Scientist: Which surface of the target, the Rv2175c C-terminal domain-containing protein, does this 79-residue minibinder cover? Here are the sequences.

Target: MTIELDEQTYATLAGPILDQEEFAAALGTTVKGVRSALSDQRIVGVKVGTPKVLHIPEAFLIEAHRANPADVKPEVDAGKRVILPSIQGTIIMLRDMGLNDHEIVIWLFTEHEELGDTPVAMLRRGNRSAVRRAAQSLL

Starting binder: NPFQLNIHFTFSKEKVEKMSPAEKAALREEIREIMRQVREALARVLEEVRKTGSEDLIKLARRYKVSLMLLAFPLEQAQ

Predicted complex (target, then binder):
Amino acid sequence: MTIELDEQTYATLAGPILDQEEFAAALGTTVKGVRSALSDQRIVGVKVGTPKVLHIPEAFLIEAHRANPADVKPEVDAGKRVILPSIQGTIIMLRDMGLNDHEIVIWLFTEHEELGDTPVAMLRRGNRSAVRRAAQSLL
Amino acid sequence: NPFQLNIHFTFSKEKVEKMSPAEKAALREEIREIMRQVREALARVLEEVRKTGSEDLIKLARRYKVSLMLLAFPLEQAQ
């Protein structure tokens, strides 16, 4: 059983999707830094389009002040974004269950009854434990 | 392999937006039939997991549970 998404469907599900150069620019790093984050499973992307090119949901980025409110410097950190720190553990767990990149993205951006929201929305609000429990319930 | 379900489903919002109401209804029935087949396969896998505790079958059951959840998205889009 395999489910695949086209580019338009992916963008409808996940919101804005960025290629590696766009994601690097949004994160304030290099393409090499984005590839490192992918390799470390800190983010996940799906190859879509013609030709198929990896796109990464912009929603995996969060404003630095929301990730660490105590360390905010308004004139320096205004608009600065970081990778959502809590997502890596969830990506690793889902992949260990045998989910592919399409399935991981669908799971992260679909509303779950036990959460009352999408896993990404829950993680962006800091509710990491509820998301991990939801992923563990697939066991 | 009696537990393997060989279904490849590709969803395209662009195609669905161009569908007539009759074509959307047919697509919804196709998705519901896939879901029925996944539920039946999951039941067979879970019964075998009870007998054997197979780790491979436990992983397969997880994939089928996730597949049912993931099929809800294209079903809703085909409304």
């Amino acid at each position: 059983m395999t489910i695949e998404l086209d580019e338009q469907t992916y963008a409808t599900l996940a919101g804005p999707i960025l290629d590696q150069e766009e994601f690097a620019a949004a994160l304030g790093t290099t393409v090499k830094g984005v590839r490192s984050a992918l390799s470390d499973q800190r983010i996940v992307g799906v190859k879509v389009g013609t030709p198929k090119v990896l796109h990464i949901p912009e929603a995996f980025l969060i404003e630095a002040h929301r990730a660490n409110p105590a360390d905010v410097k308004p004139e320096v950190d205004a608009g600065k974004r970081v990778i959502l720190p809590s997502i890596q553990g969830t990506i690793i767990m889902l992949r260990d269950m045998g989910l592919n990149d399409h399935e991981i993205v669908i799971w992260l951006f679909t509303e779950h009854e036990e959460l009352g929201d999408t896993p990404v929305a829950m993680l962006r609000r800091g509710n990491r434990s509820a998301v991990r429990r939801a992923a563990q319930s697939l066991l | 392999n009696p537990f393997q379900l060989n279904i490849h489903f590709t969803f395209s919002k662009e195609k669905v937006e161009k569908m007539s109401p009759a074509e959307k209804a047919a697509l919804r029935e196709e998705i519901r039939e896939i879901m029925r087949q996944v539920r039946e396969a999951l039941a067979r896998v879970l019964e075998e997991v009870r007998k054997t505790g197979s780790e491979d079958l436990i992983k397969l059951a997880r994939r089928y549970k996730v597949s049912l959840m993931l099929l809800a998205f294209p079903l809703e889009q085909a409304q």

Colleague: It covers the target's N-terminal strand and a neighbouring, largely hydrophobic helical patch. A binder strand pairs with target T2 and E4, while the binder's third helix lies across target I3, L99, I106, W107 and L138. All structures and binding changes here are computed, with nothing measured. Each design is compared with the template, the best so far.

Scientist: What's the verdict on S67G in the binder?

Colleague: Neutral. Predicted binding is unchanged, so the template stays. In the third helix, serine and glycine alike only graze target M1 and I3. Nearby packing on target M1 and L138 loosens without apparent cost.

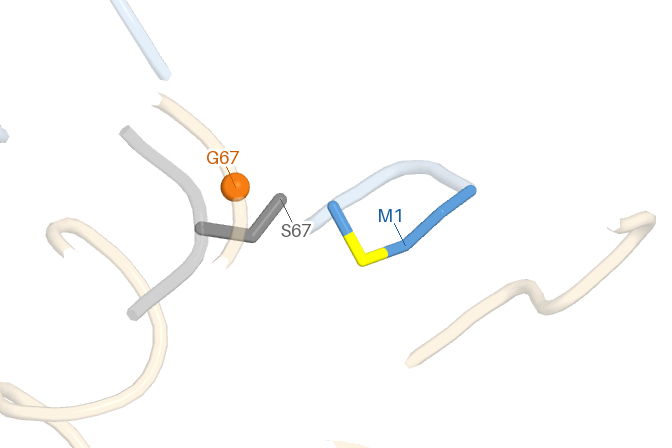
S67G beside target M1, with the old side chain gray, the new one orange and target residues blue. These views use one predicted model apiece and draw its polar contacts as dashes; the text counts only contacts that most of the models share.

Scientist: Would ordering F11Y, E14I and S67M together give me a better binder?

Colleague: No, a worse one is predicted. Strand residue 11 loses its backbone hydrogen bond with target E4, and its packing moves from target T9 to L5. I14 packs on target Q8 instead of hydrogen bonding, and M67 packs on target M1. The lost pairing may matter, but the substitutions can't be separated.

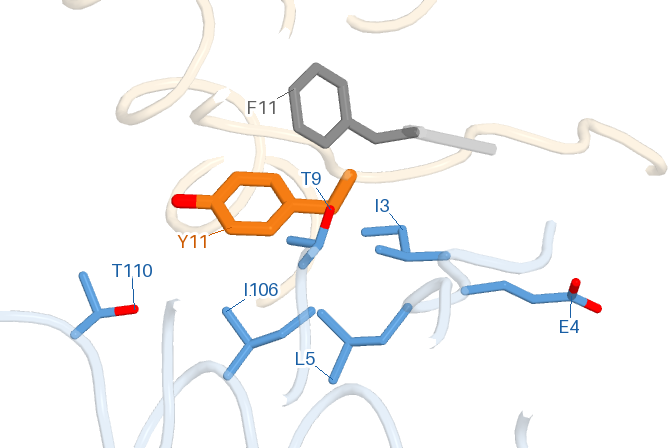
F11Y with target I3, E4, L5, T9, I106 and T110.

Scientist: What verdict would you give V66I?

Colleague: Neutral; computed binding is flat. Both side chains pack from the third helix onto target L99 and L138, so the extra carbon seems to add little.

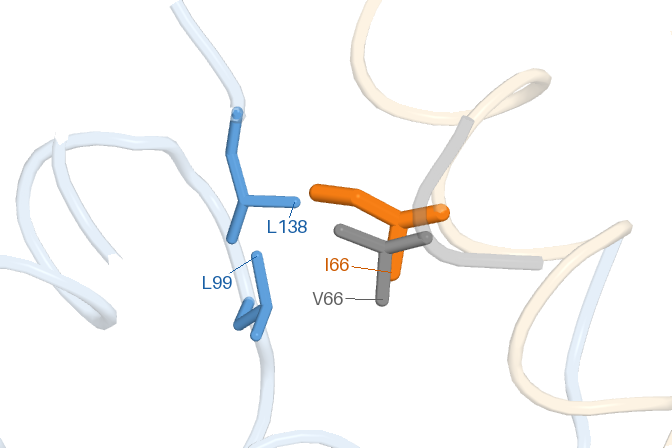
V66I with target L99 and L138.

Scientist: And the verdict on I7V?

Colleague: Neutral, with no predicted change. Valine keeps the strand's packing on target M1 and backbone bond with target T2. Both residues are beta-branched, which suits a strand.

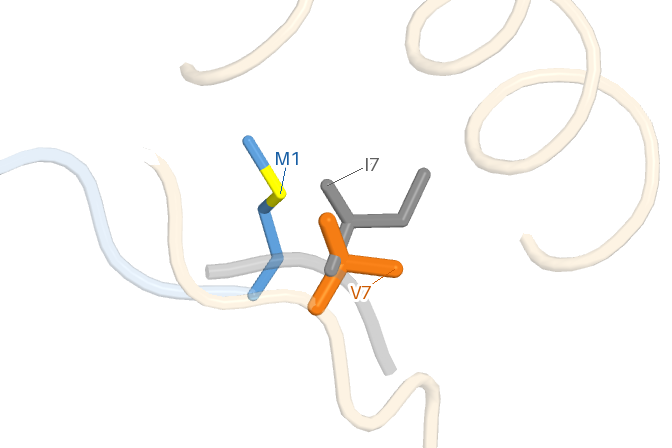
I7V beside target M1.

Scientist: Would N6D, T10K and R62H together improve on what I have?

Colleague: Yes, they give a better predicted binder, which becomes the template. Loop residue 6 has no steady target contact either way. K10 packs on target E4, which threonine only brushed, placing a positive charge near an acid. H62 keeps arginine's packing on target L139. No single substitution can take the credit.

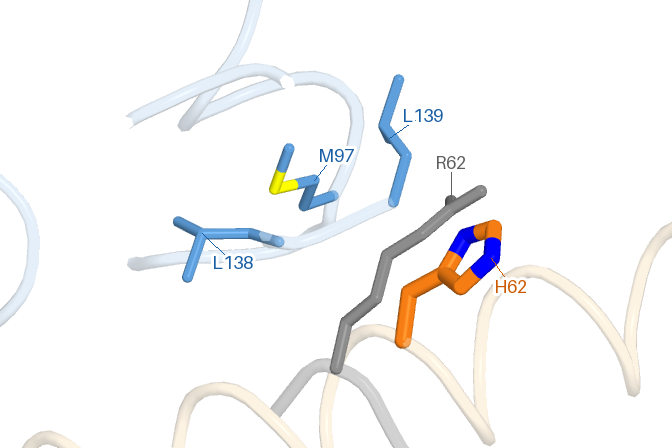
R62H with target M97, L138 and L139.

Scientist: What verdict would you give L5F?

Colleague: Unfavourable; predicted binding goes down. The loop leucine makes a backbone bond with target M1, whereas phenylalanine has no stable contact. Binder I7 takes over that bond, while F9 and F11 lose theirs with target E4, suggesting the strand pairing slips.

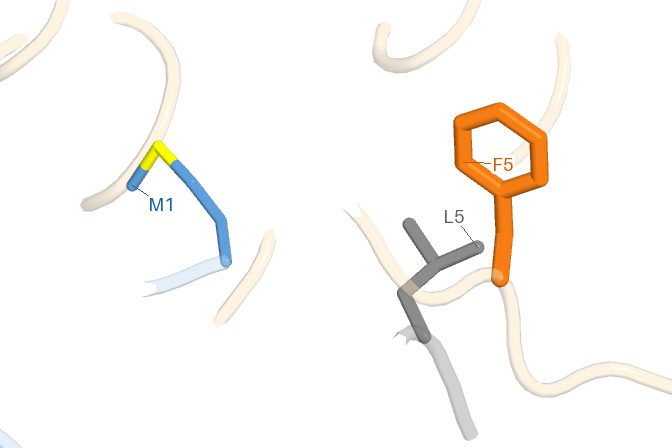
L5F beside target M1.

Scientist: What's the verdict on F11A?

Colleague: Neutral. Modelled binding holds, and the template keeps phenylalanine. Alanine gives up the ring's packing on target L5 and T9, but retains the backbone bond with target E4 and adds one to T9. The ring seems dispensable while the pairing survives.

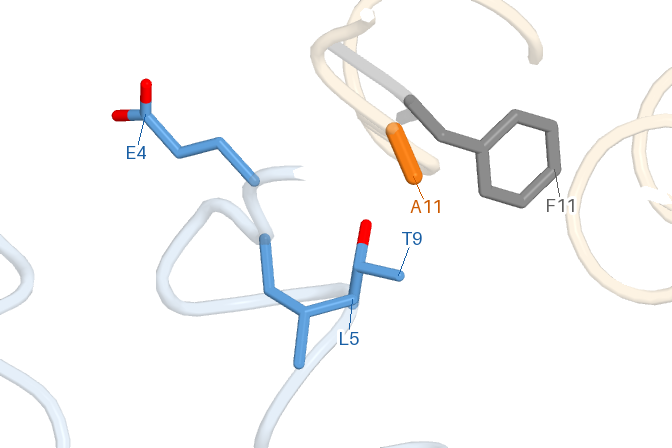
F11A with target E4, L5 and T9.

Scientist: Would ordering L70P get me a better binder?

Colleague: No, a far worse one by prediction. Leucine packs on target I3, E103, I106 and W107; with proline, no reliable complex emerges. Proline probably both removes that packing and distorts the third helix, since it lacks a backbone NH.

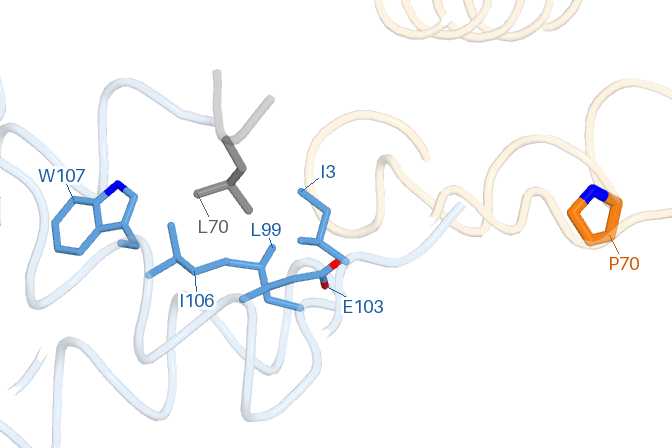
L70P overlaid on the template's pose, with target I3, L99, E103, I106 and W107.

Scientist: How would you judge F11K?

Colleague: Unfavourable; computed binding drops. Lysine merely skims target D6 and T9. Binder K10 gains a salt bridge with target E4, but residues 9 and 11 lose their backbone bonds to it, and S12 loses its bond to target D6. As alanine is tolerated, disturbed pairing is a likelier cause than the missing ring.

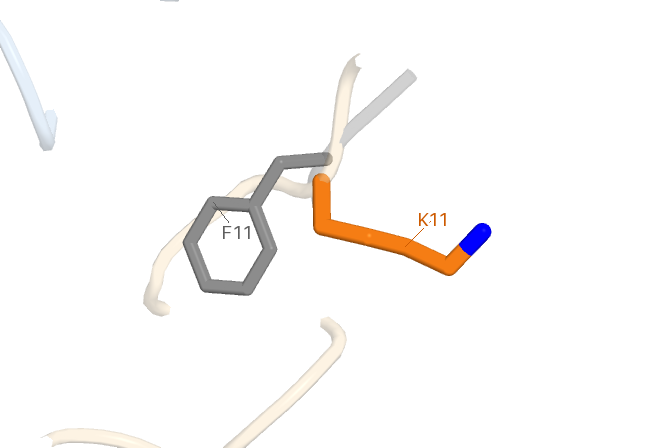
F11K with the template overlaid on the variant's pose and no target residue close enough to draw.

Scientist: What's the verdict on F9M?

Colleague: Unfavourable, with weaker predicted binding. Methionine keeps the strand's backbone bonds with target T2 and E4, and binder K65 gains a bond to target L138. The contacts don't explain the decline.

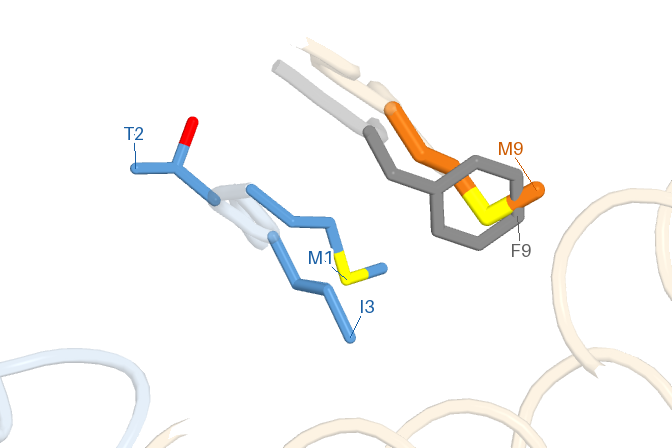
F9M with target M1, T2 and I3.

Scientist: Would K10L, R63L and L70K together be an upgrade?

Colleague: No, the predicted binder is far worse, with no dependable placement on the target. The set removes K10's packing on target E4 and R63's salt bridge with target E103, and puts a charge where L70 meets hydrophobic residues. Any of these could contribute.

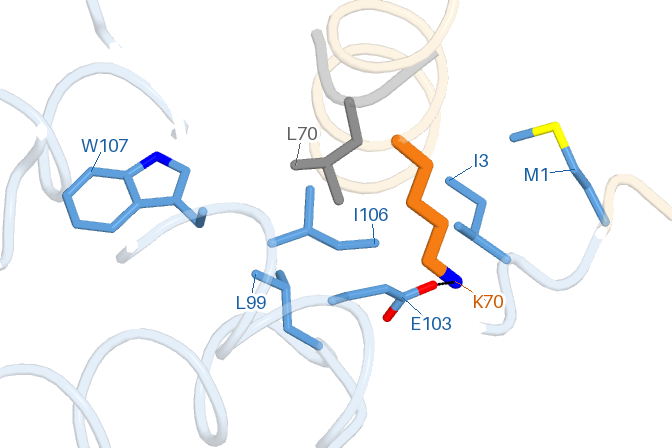
L70K with target M1, I3, L99, E103, I106 and W107.

Scientist: What verdict would you give F9K, S67D and F73L together?

Colleague: Very unfavourable; computed binding falls sharply and the pose is uncertain. In the template, F9 pairs with the target strand, S67 grazes target M1, and F73 packs on target L13 and I106. New charges or the lost aromatic packing might be responsible.

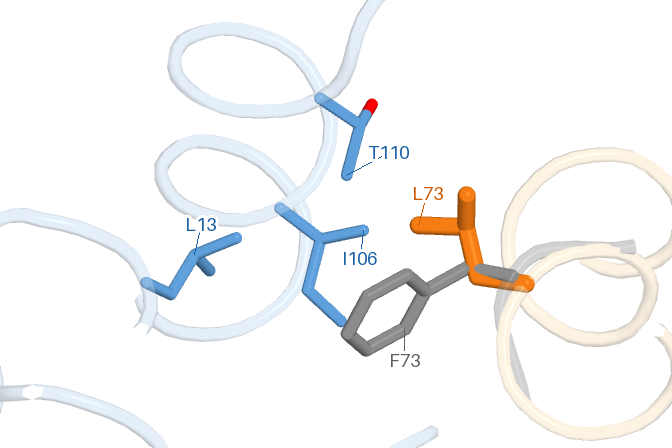
F73L overlaid on the template's pose, with target L13, I106 and T110.

Scientist: And the verdict on L5F, S12W and K59Y together?

Colleague: Very unfavourable, with much weaker predicted binding and no trustworthy pose. The original residues hydrogen bond to target M1, D6 and D96, respectively. L5F already hurts alone, so the effect of the other two bulky rings is unclear.

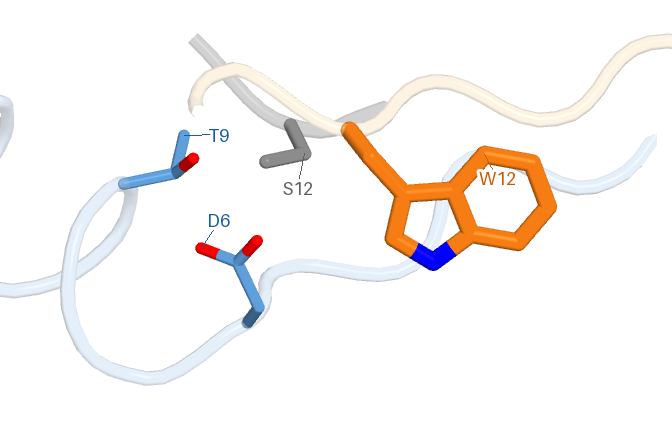
S12W with target D6 and T9.

Scientist: Would ordering H8Q give me a better binder?

Colleague: No, it's expected to be worse. Histidine hydrogen bonds from the strand to target T2, while glutamine makes only glancing contact with target T2 and E4. The more flexible side chain may hold that bond less well.

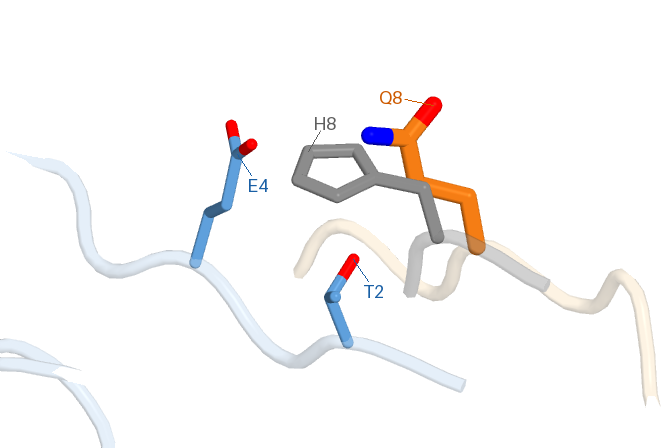
H8Q with target T2 and E4.

Scientist: What verdict would you give A41V?

Colleague: Favourable; predicted binding goes up, and this becomes the template. Neither residue steadily touches the target from the second helix, though binder R63 gains packing on target L99. Valine may act indirectly, through the binder's own packing.

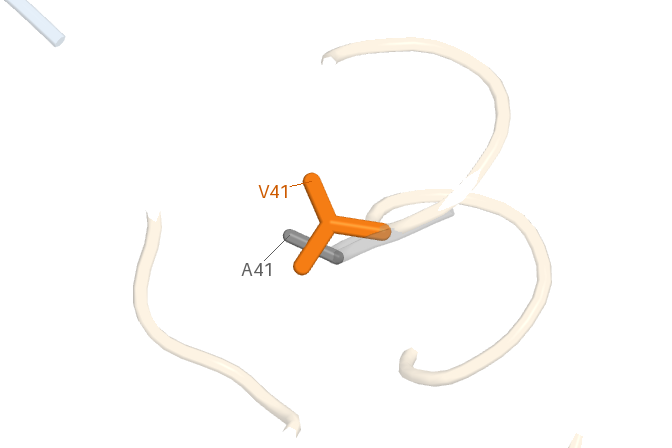
A41V, with no target residue close enough to draw.

Scientist: What's the verdict on H62D, R63T and L70Q together?

Colleague: Very unfavourable, with far weaker modelled binding. D62 retains only packing on target L139. T63 bonds to target M97's backbone but loses the salt bridge with target E103. Q70 bonds to that glutamate's backbone and still touches target I106, but leaves L99 and W107. The new hydrogen bonds apparently can't offset the combined losses.

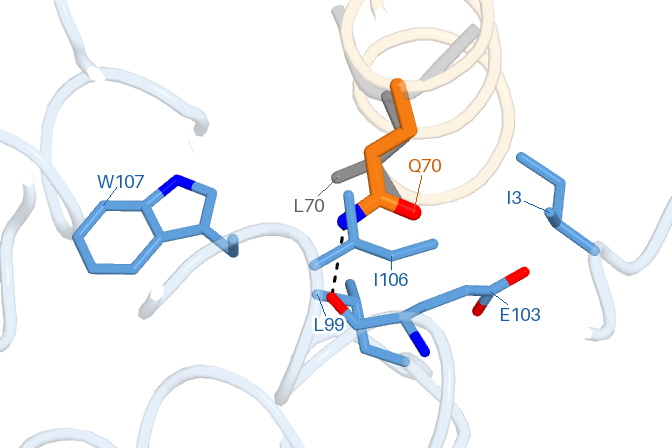
L70Q with target I3, L99, E103, I106 and W107.

Scientist: Would K13G serve me better?

Colleague: No, it gives a far worse predicted binder. Lysine, in the first helix, packs on target T9 and T12. Glycine keeps the backbone bond to target T9 and adds one to D6, but has no side chain to pack and may loosen the helix.

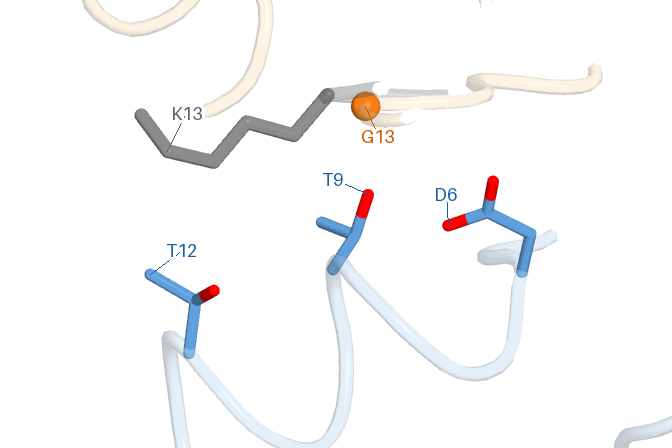
K13G with target D6, T9 and T12.

Scientist: What verdict would you give P74L?

Colleague: Very favourable; predicted binding rises greatly, making this the template. Proline has no steady target contact, whereas leucine packs on target L5. Binder F11 lets go of that residue and gains a backbone bond with target D6, while H8 loses its bond to target T2. Leucine probably both extends the hydrophobic contact and regularises the third helix.

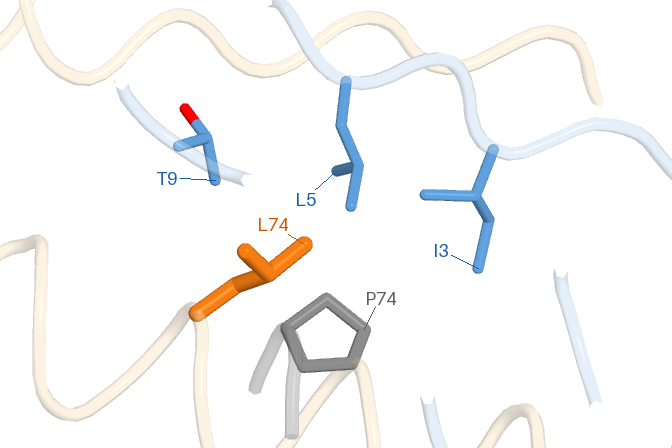
P74L with target I3, L5 and T9.

Scientist: Which design is best overall?

Colleague: That one, carrying N6D, T10K, A41V, R62H and P74L. It's predicted to bind far better than the starting design, with a confidently modelled interface.

Final binder: NPFQLDIHFKFSKEKVEKMSPAEKAALREEIREIMRQVREVLARVLEEVRKTGSEDLIKLAHRYKVSLMLLAFLLEQAQ

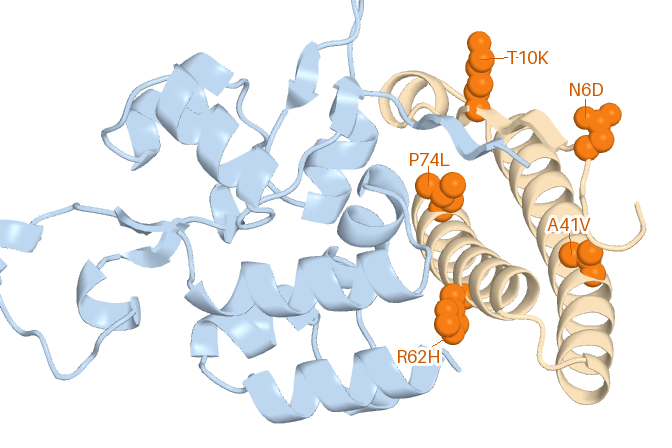
The final complex, with the target pale blue, the binder pale orange and side chains that differ from the start as orange spheres.

Scientist: So what does this target want from a binder?

Colleague: The predictions favour a well-paired strand beside a hydrophobic helix face. Binder residues 5, 7, 9 and 11 make backbone bonds with target M1, T2, E4 and D6. Keep leucine at 5, histidine at 8 and phenylalanine at 9; position 7 accepts valine and 11 accepts alanine. Just beyond, K13 supplies packing around target T9.

On the third helix, they favour valine or isoleucine at 66 against target L99, leucine at 70 against target I3 and I106, and leucine at 74 against target L5. F73 on target L13 and R63's salt bridge with target E103 look worth keeping, as do K10 and H62, though none is tested alone. Away from the interface, valine is preferred to alanine at 41.

Avoid proline at 70 or 74, glycine at 13, and substitutions that disturb the strand pairing, such as L5F and F11K. Polar residues at 70 are also suspect, although they appear only in combinations.